On one helix of the target, a glutamate faces the binder and is held by two hydrogen bonds, one from a tyrosine and one from a serine. What does the rest of the surface around that acid ask for? The target is a DUF7768 domain-containing protein from Lachnospiraceae, and the binder is a nanobody (VHH). Everything said here about structure and binding comes from computation; none of it has been measured in a laboratory.

Target sequence: MKIIYICSPYHAGSEKILKRNIEYAKELTREILLRGDAAITVHLYMTQCLSEENEKERNIGLTAGMDILRRCDGIIVGEKFGISEGMSKEIRCAKDGNMTIEYRD

Starting nanobody sequence: QVQLVESGGGLVQPGGSLRLSCAASRSISSNSIWGWYRQAPGKERESVASHTPNGSLIYADSVKGRFTISRDNAKNTVYLQMNSLKPEDTAVYYCTTWDIFTSEESWGQGTQVTVSS

This is the structural model for those sequences.
Amino acid sequence: MKIIYICSPYHAGSEKILKRNIEYAKELTREILLRGDAAITVHLYMTQCLSEENEKERNIGLTAGMDILRRCDGIIVGEKFGISEGMSKEIRCAKDGNMTIEYRD
Amino acid sequence: QVQLVESGGGLVQPGGSLRLSCAASRSISSNSIWGWYRQAPGKERESVASHTPNGSLIYADSVKGRFTISRDNAKNTVYLQMNSLKPEDTAVYYCTTWDIFTSEESWGQGTQVTVSS
Repeated sequence: MKIIYICSPYHAGSEKILKRNIEYAKELTREILLRGDAAITVHLYMTQCLSEENEKERNIGLTAGMDILRRCDGIIVGEKFGISEGMSKEIRCAKDGNMTIEYRD
Repeated sequence: QVQLVESGGGLVQPGGSLRLSCAASRSISSNSIWGWYRQAPGKERESVASHTPNGSLIYADSVKGRFTISRDNAKNTVYLQMNSLKPEDTAVYYCTTWDIFTSEESWGQGTQVTVSS
């Protein structure tokens, strides 16, 4: 069983796009779980525990997310709705660590 | 299913204010998006304001700076403070919740807001 980090968009300027991003993240998570791996989908839970509007808490979440990523066996990148700046940093982190990278659209 | 009951609608003059309330029949998970939609005659329902679990607030451009969404978890209630009301704000206003985990959506029956001289 491998531990796979889920990389997909979250932040949105509209409720419709936010719901779409959440559903997409759940879809990717489902795919990883059904193939017999563990999924780590930080933006589905950290965004419920930390305030995005608090700079200190936002930095805590980003730092913790990167540290979790480095401890995963791989990353899955959901490209269906584009690559955000945050996603690009995660992809770079995975490449620098020679992690297995999978893409979905 | 959670039942949502809106209150606070009514008739108000342009430039006036109203505060809408939406009470839930039971505790709403902190993992839910609470929101307000509105539907004017002959128009599609549109998102007005949303309160997300991480404290992010989303507003339609047409209401930004005039409307404020807030929630009181102890009372299972979400509010919409509407200031500087315009005739274009005339609509039925609906309270909604969307559970992030289950994707369950709940809607109130709506409260009429009329902005007219």

Residues are numbered sequentially along each chain shown, not by an antibody scheme. The glutamate is the target's E15, bonded by the binder's Y37 (framework) and S50 (CDR2). CDR2 also runs along the target's loop from L50 to E53, where its N54 shares a backbone-to-backbone hydrogen bond with E52. In CDR3, W98 lies over K19, I22 and E23, I100 rests against I22, S103 hydrogen-bonds to E23 and K26, and E105 forms a salt bridge with K19. Each variant below changes the running best, which at first is the starting design.

## Variant 1: N31R

The binder's N31, in CDR1, rests against the target's Q48. What happens if a longer, positively charged side chain takes its place?

With the mutation N31R, predicted binding is about the same, and the running best stays as it is. R31 still lies against Q48, and nearby I33 gains a contact with K19. Q48 is polar but uncharged, so arginine's charge probably finds little to pair with there.

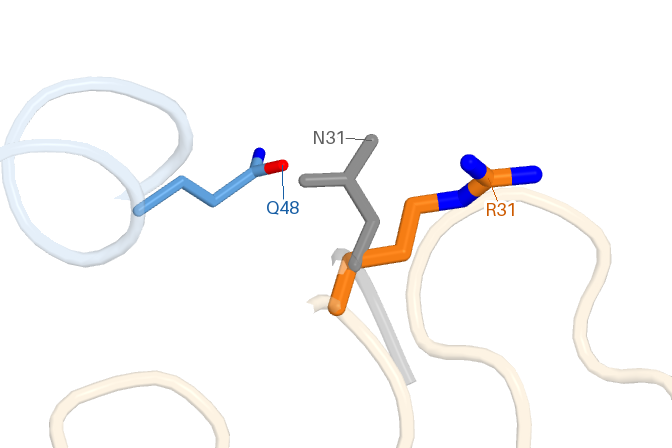
Close-up of N31R beside the target's Q48, with the old side chain in gray, the new one in orange and the target in blue. Throughout, dashed lines are the polar contacts of just the one model drawn; the description keeps to bonds found in a majority of the models.

## Variant 2: G55N

G55 sits in CDR2, at the outer edge of the target's E53. Could a polar side chain here make something of that acid?

The mutation G55N is computed to be neutral, and it is not carried forward. N55 makes only the same marginal contact with E53 that glycine makes. The added amide seems to find no partner, which would explain why so little changes.

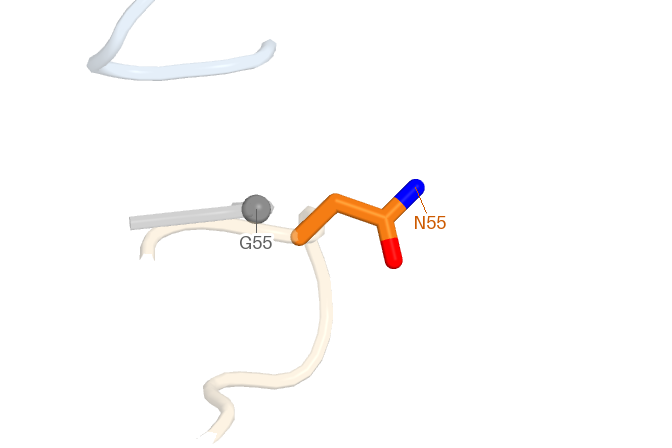
Close-up of G55N, where no target residue is close enough to be drawn.

## Variant 3: N54R

The binder's N54 touches T47, and its backbone bonds with the backbone of E52. With an acid so near, does arginine suit this position?

The mutation N54R is computed to be unfavorable, and the running best is kept. R54 reaches more of the target, touching T47, Q48, L50 and E52, but the backbone bond with E52 is gone. Arginine may simply be too large for this spot, though the contacts alone do not settle the matter.

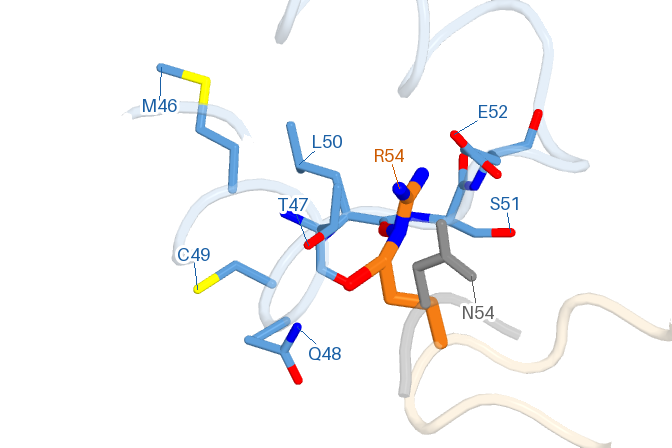
Close-up of N54R near the target's T47, Q48, L50 and E52.

## Variant 4: S50L

S50 is the CDR2 serine that hydrogen-bonds to E15. Would a larger, greasy side chain fill the space better?

Predicted binding is far weaker with the mutation S50L, which is dropped. The model no longer places the binder with confidence, so the new contacts cannot be read. A likely reason is that leucine's nonpolar side chain cannot replace the hydrogen bond that serine offers the charged E15.

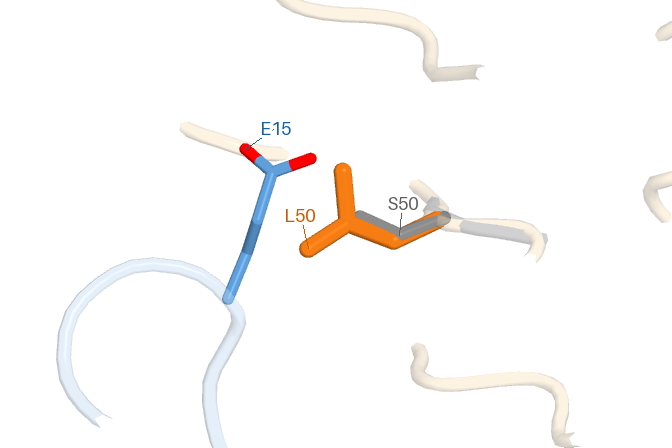
Close-up of S50L at the target's E15, with the variant laid onto the earlier design's pose.

## Variant 5: W98L

In CDR3, W98 covers I22 and also touches K19 and E23. Is any nonpolar side chain enough here, or does the aromatic ring matter?

The mutation W98L is computed to be strongly unfavorable, and W98 stays. Again the model gives no trustworthy placement for the variant. Leucine is nonpolar too, but it is smaller and has no ring, so it probably cannot cover the same three residues.

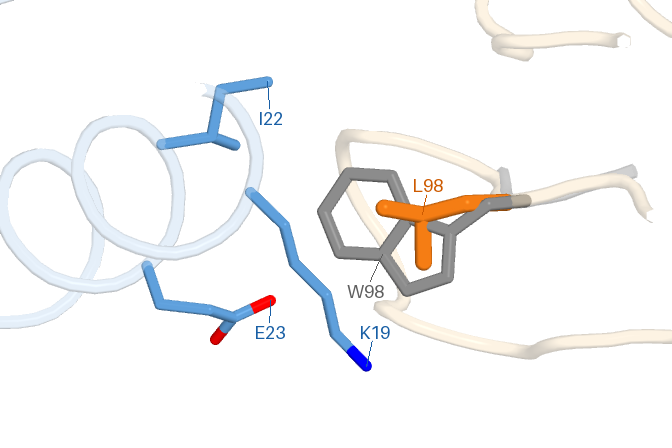
Close-up of W98L against the target's K19, I22 and E23.

## Variant 6: N31S

Back at position 31, the question can be turned around. If the side chain facing Q48 shrinks, is anything lost?

Hardly anything: the mutation N31S leaves predicted binding about level with the running best, which is unchanged. S31 only grazes Q48, where N31 rests against it. The contact with Q48 therefore seems to contribute little.

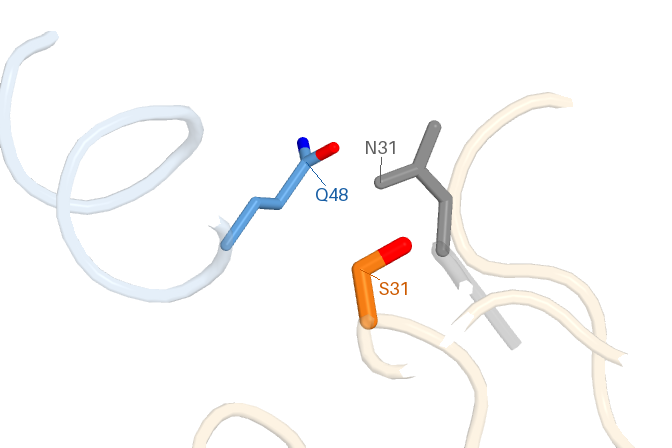
Close-up of N31S beside the target's Q48.

## Variant 7: N31R, S50K and I100L

This variant makes three mutations at once: N31R in CDR1, S50K in CDR2 and I100L in CDR3. Can a lysine opposite E15, together with two milder exchanges, work as a set?

The set is computed to be strongly unfavorable, and none of it is carried forward. The model has no reliable pose for the binder, so the fate of each contact is unknown. N31R alone changes little, which points suspicion at S50K, at I100L or at the combination. Opposite charge alone, at any rate, does not make K50 succeed beside E15 here.

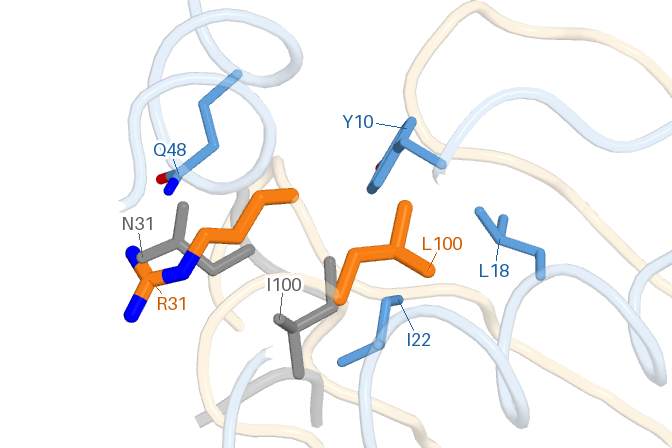
Close-up of I100L and N31R from this variant, with the target's Y10, L18, I22 and Q48.

## Variant 8: S56G

S56, in CDR2, lies at the margin of the target's E52 and E53. Does it matter if its side chain is removed altogether?

The mutation S56G gives predicted binding much like that of the running best, and S56 remains. G56 keeps a faint contact with E53 alone. Around it, I33 trades L18 for K19, S50 no longer rests against E15, and N54 gives up T47 while its side chain bonds to the backbone of L50. Serine does little here to begin with, so its loss plausibly costs little.

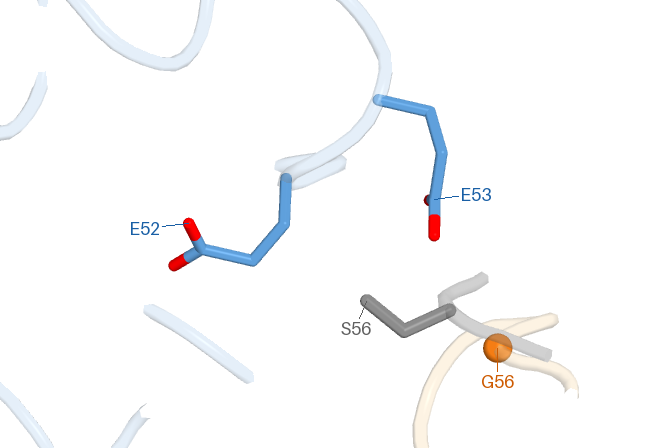
Close-up of S56G near the target's E52 and E53.

## Variant 9: W98K

W98 has an acid, E23, among its neighbors, along with K19 and I22. Could a lysine use that acid instead?

Predicted binding is far weaker with the mutation W98K, so tryptophan is retained. No dependable pose comes out of the model. Lysine lacks an aromatic face for I22 and would bring a positive charge near the target's own K19, which probably makes it a poor substitute.

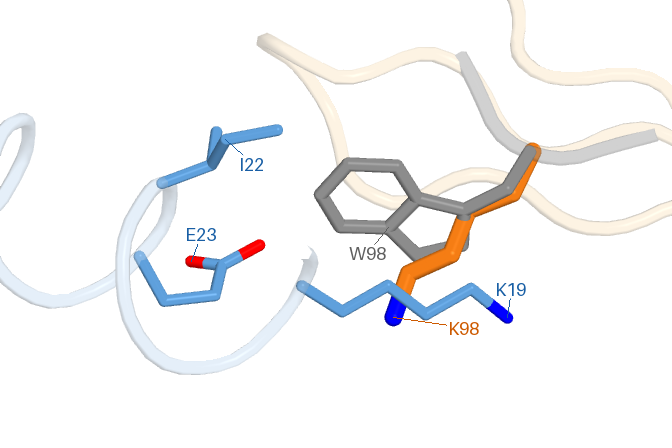
Close-up of W98K at the target's K19, I22 and E23, with the variant laid onto the earlier design's pose.

## Variant 10: N54A, S56D and L57T

Three mutations now fall close together in CDR2: N54A, S56D and L57T. They face the loop that carries E52 and E53. Does it make sense to place an aspartate next to two acids?

Together the mutations are computed to be favorable, and all three enter the running best. A54 rests against Q48 and L50, without the former backbone bond to E52. The side chain of D56 hydrogen-bonds to S51 and to the backbone of E52 and E53, although it also sits close to the like charge of E53. T57 makes a backbone hydrogen bond to E53, where L57 has only a slight contact, and I33 no longer rests against E15. The new hydrogen bonds probably help, but this variant cannot say which mutation deserves the credit.

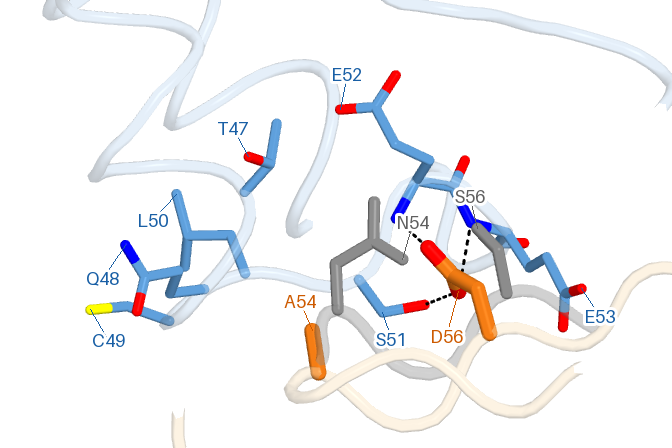
Close-up of N54A and S56D along the target's T47, Q48, L50, S51, E52 and E53.

## Variant 11: T52L

In this improved design, T52 in CDR2 comes only slightly into contact with the target's L18. Would leucine be a better neighbor for a leucine?

With the mutation T52L, predicted binding is stronger, and L52 joins the running best. L52 now lies firmly against L18. The framework residue S47 loses a hydrogen bond to E15 in the same model, yet the balance is still positive. Two nonpolar side chains meeting is the likely reason.

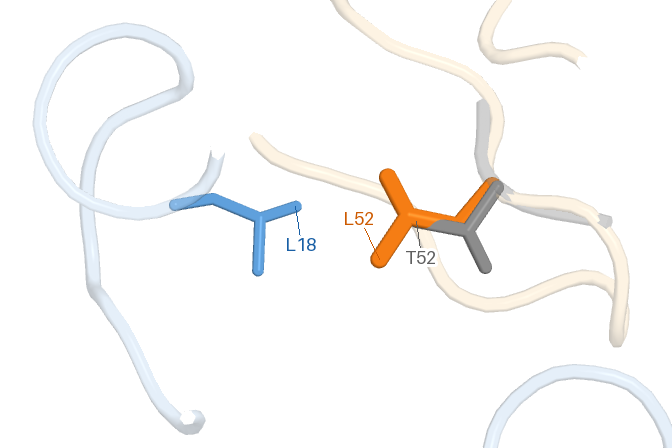
Close-up of T52L against the target's L18.

## Variant 12: I33T, S50K and A54M

This variant combines I33T in CDR1 with S50K and A54M in CDR2. I33 lies at the fringe of E15, L18 and I22, S50 bonds to E15, and A54 sits against L50. Do a more polar residue 33, a charged residue 50 and a longer residue 54 improve matters?

The combination is computed to be strongly unfavorable and is set aside. The model again fails to place the binder confidently, so its contacts offer no explanation. S50K has now appeared in two failing sets, but never alone, and the share of each mutation stays unknown.

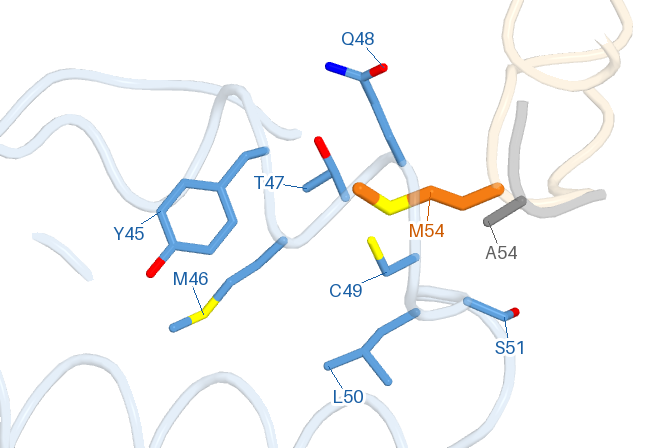
Close-up of A54M near the target's T47, Q48, L50 and S51, with the variant laid onto the earlier design's pose.

## Variant 13: P53E, T57N and I100L

P53E and T57N change CDR2, while I100L changes CDR3. The binder's P53 rests against Q48, T57 bonds through its backbone to the target's E53, and I100 meets I22 and bonds through its backbone to K26. How much of this survives?

Predicted binding is far weaker, and the running best does not change. The binder's new E53 only skims Q48, and N57 keeps a slight contact with the target's E53 but not the hydrogen bond. L100 retains both of its predecessor's contacts. Losing the bond at position 57 may contribute, but the three mutations cannot be separated.

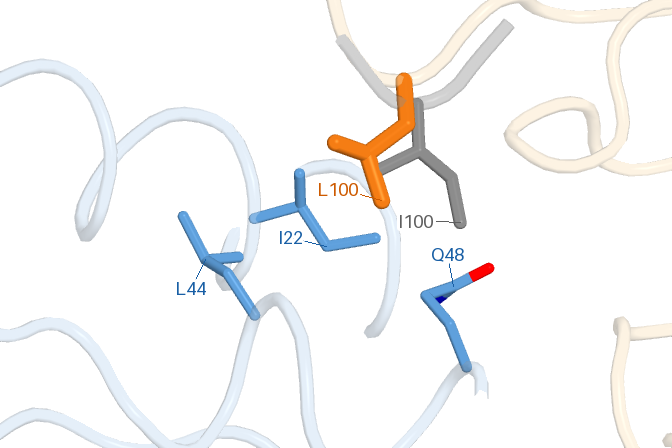
Close-up of I100L near the target's I22, L44 and Q48.

## Variant 14: S50G

What if S50 is neither enlarged nor charged, but merely stripped of its side chain?

The mutation S50G is computed to be unfavorable, and S50 is kept. G50 just brushes E15 and no longer bonds to it. Several neighbors gain contacts: I33 with E15, I58 with L18 and I100 with Q48. These do not make up the difference, probably because glycine has no side chain to offer E15 a hydrogen bond.

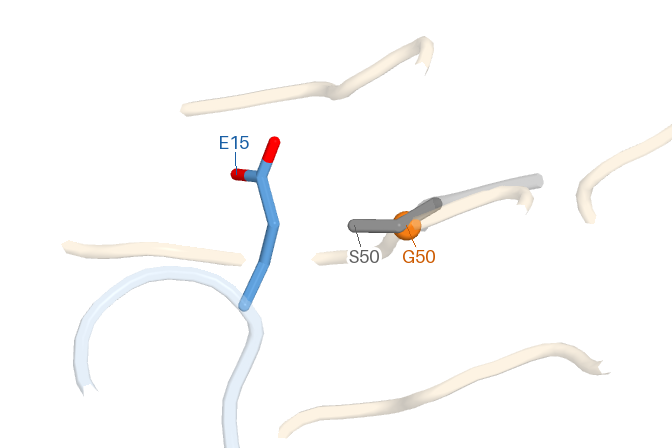
Close-up of S50G at the target's E15.

## Variant 15: I58K

I58, at the far end of CDR2, rests against the target's S14. Can a lysine reach something more useful in the loop beside it?

It does reach something, but the mutation I58K is computed to be strongly unfavorable, and I58 stays. The side chain of K58 hydrogen-bonds to the backbone of A12. Meanwhile D56 loses its contact with E52, and T57 loses its backbone bond to E53. One new bond apparently does not repay the exchange of a nonpolar side chain for a charged one.

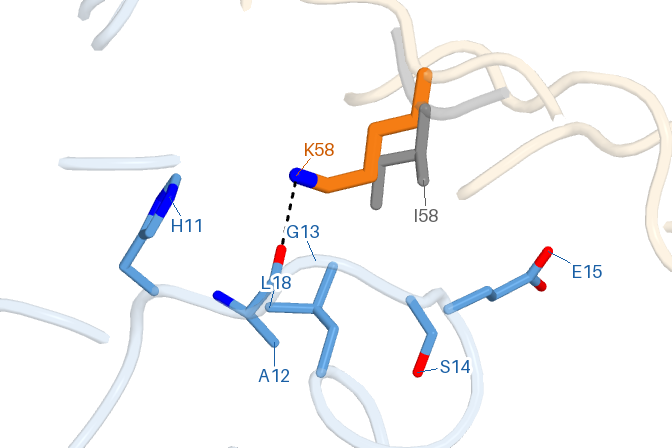
Close-up of I58K near the target's A12, G13, S14, E15 and L18.

## Variant 16: D56N

D56 bonds well to the loop, but its charge sits close to that of E53. Does an uncharged asparagine, nearly the same in size, resolve the conflict?

Predicted binding is weaker with the mutation D56N, so the aspartate remains. N56 keeps its hydrogen bonds to S51 and to the backbone of E52, but loses the one to the backbone of E53 along with its contacts with both acids. I33 gains E15, T57 a hydrogen bond to E53, and I58 a contact with L18. The lost bonding probably outweighs the relief from like charges.

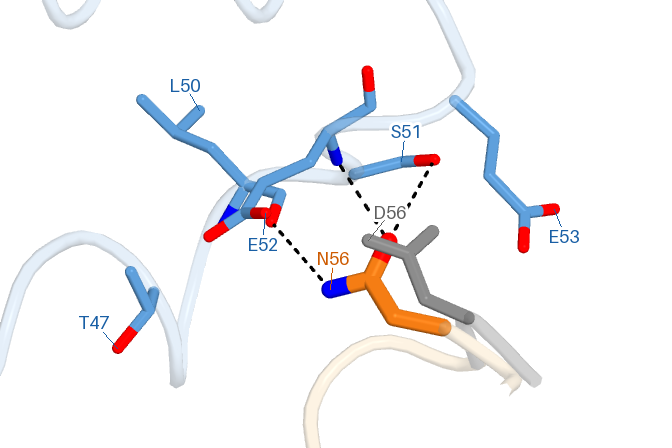
Close-up of D56N near the target's L50, S51, E52 and E53.

## Variant 17: F101T

F101, in CDR3, bonds to K26 through its backbone alone. Does its large aromatic side chain earn its place?

The mutation F101T is computed to be favorable, and T101 enters the running best. The backbone bond to K26 is kept, while P53 loses its contact with Q48. These contacts do not explain the gain. They show only that the phenylalanine side chain has no listed partner to give up, so a smaller, polar residue may cost nothing at the interface.

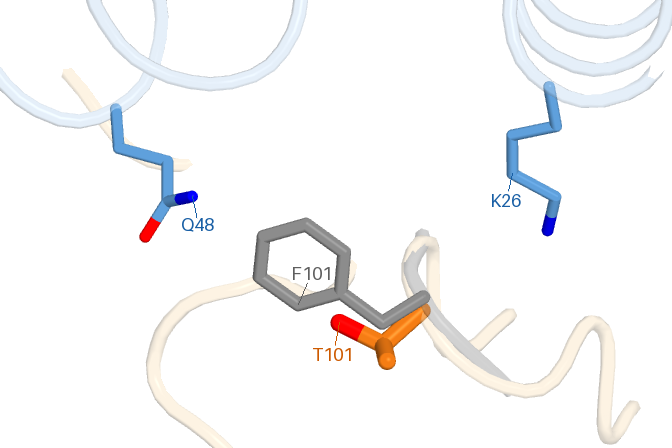
Close-up of F101T near the target's K26 and Q48.

## Variant 18: S103Y

S103, also in CDR3, hydrogen-bonds to both E23 and K26. Would tyrosine, which has a hydroxyl group and a ring, do more?

Predicted binding is far weaker with the mutation S103Y, and S103 is retained. Y103 rests against both E23 and K26, but neither hydrogen bond remains. Its much greater size is a likely reason that a hydroxyl group alone is not enough here.

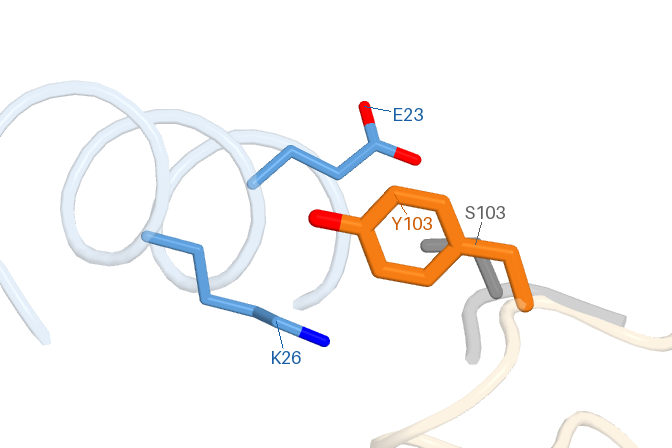
Close-up of S103Y between the target's E23 and K26.

The overall best is therefore the running best after F101T. It carries T52L, N54A, S56D, L57T and F101T, and its predicted binding is far stronger than that of the starting design.

Final nanobody sequence: QVQLVESGGGLVQPGGSLRLSCAASRSISSNSIWGWYRQAPGKERESVASHLPAGDTIYADSVKGRFTISRDNAKNTVYLQMNSLKPEDTAVYYCTTWDITTSEESWGQGTQVTVSS

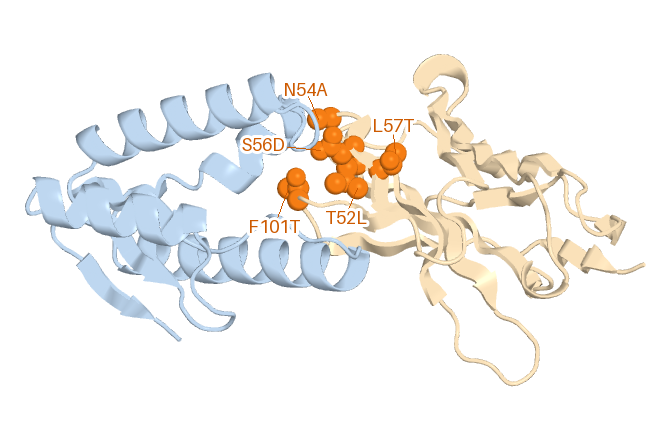
The whole final complex, with the target in pale blue, the binder in pale orange and the side chains that differ from the start as orange spheres.

## What this target wants from a binder

The predictions favor a tryptophan at position 98, over K19, I22 and E23; neither leucine nor lysine replaces it. At position 50 they favor a small side chain that can hydrogen-bond to E15. Leucine fails badly there, glycine less so, and lysine appears only in failing combinations.

Along the loop from L50 to E53, an aspartate at position 56 is preferred to asparagine, despite the nearby acids. A small residue at 54 and threonine at 57 belong to a favorable set, but their separate worth is untested. Arginine at 54 is unfavorable. Nonpolar side chains suit position 52, against L18, and position 58, against S14, where lysine does poorly.

In CDR3, serine at 103 is favored for its bonds to E23 and K26, and tyrosine there is best avoided. Threonine is better than phenylalanine at 101, for reasons the contacts leave open. Positions 31 and 55 tolerate the changes tried and offer little to gain. Y37, which bonds to E15, and E105, which pairs with K19, look useful in the model but are never varied, while positions 33, 53 and 100 change only in company, so their own preferences remain uncertain.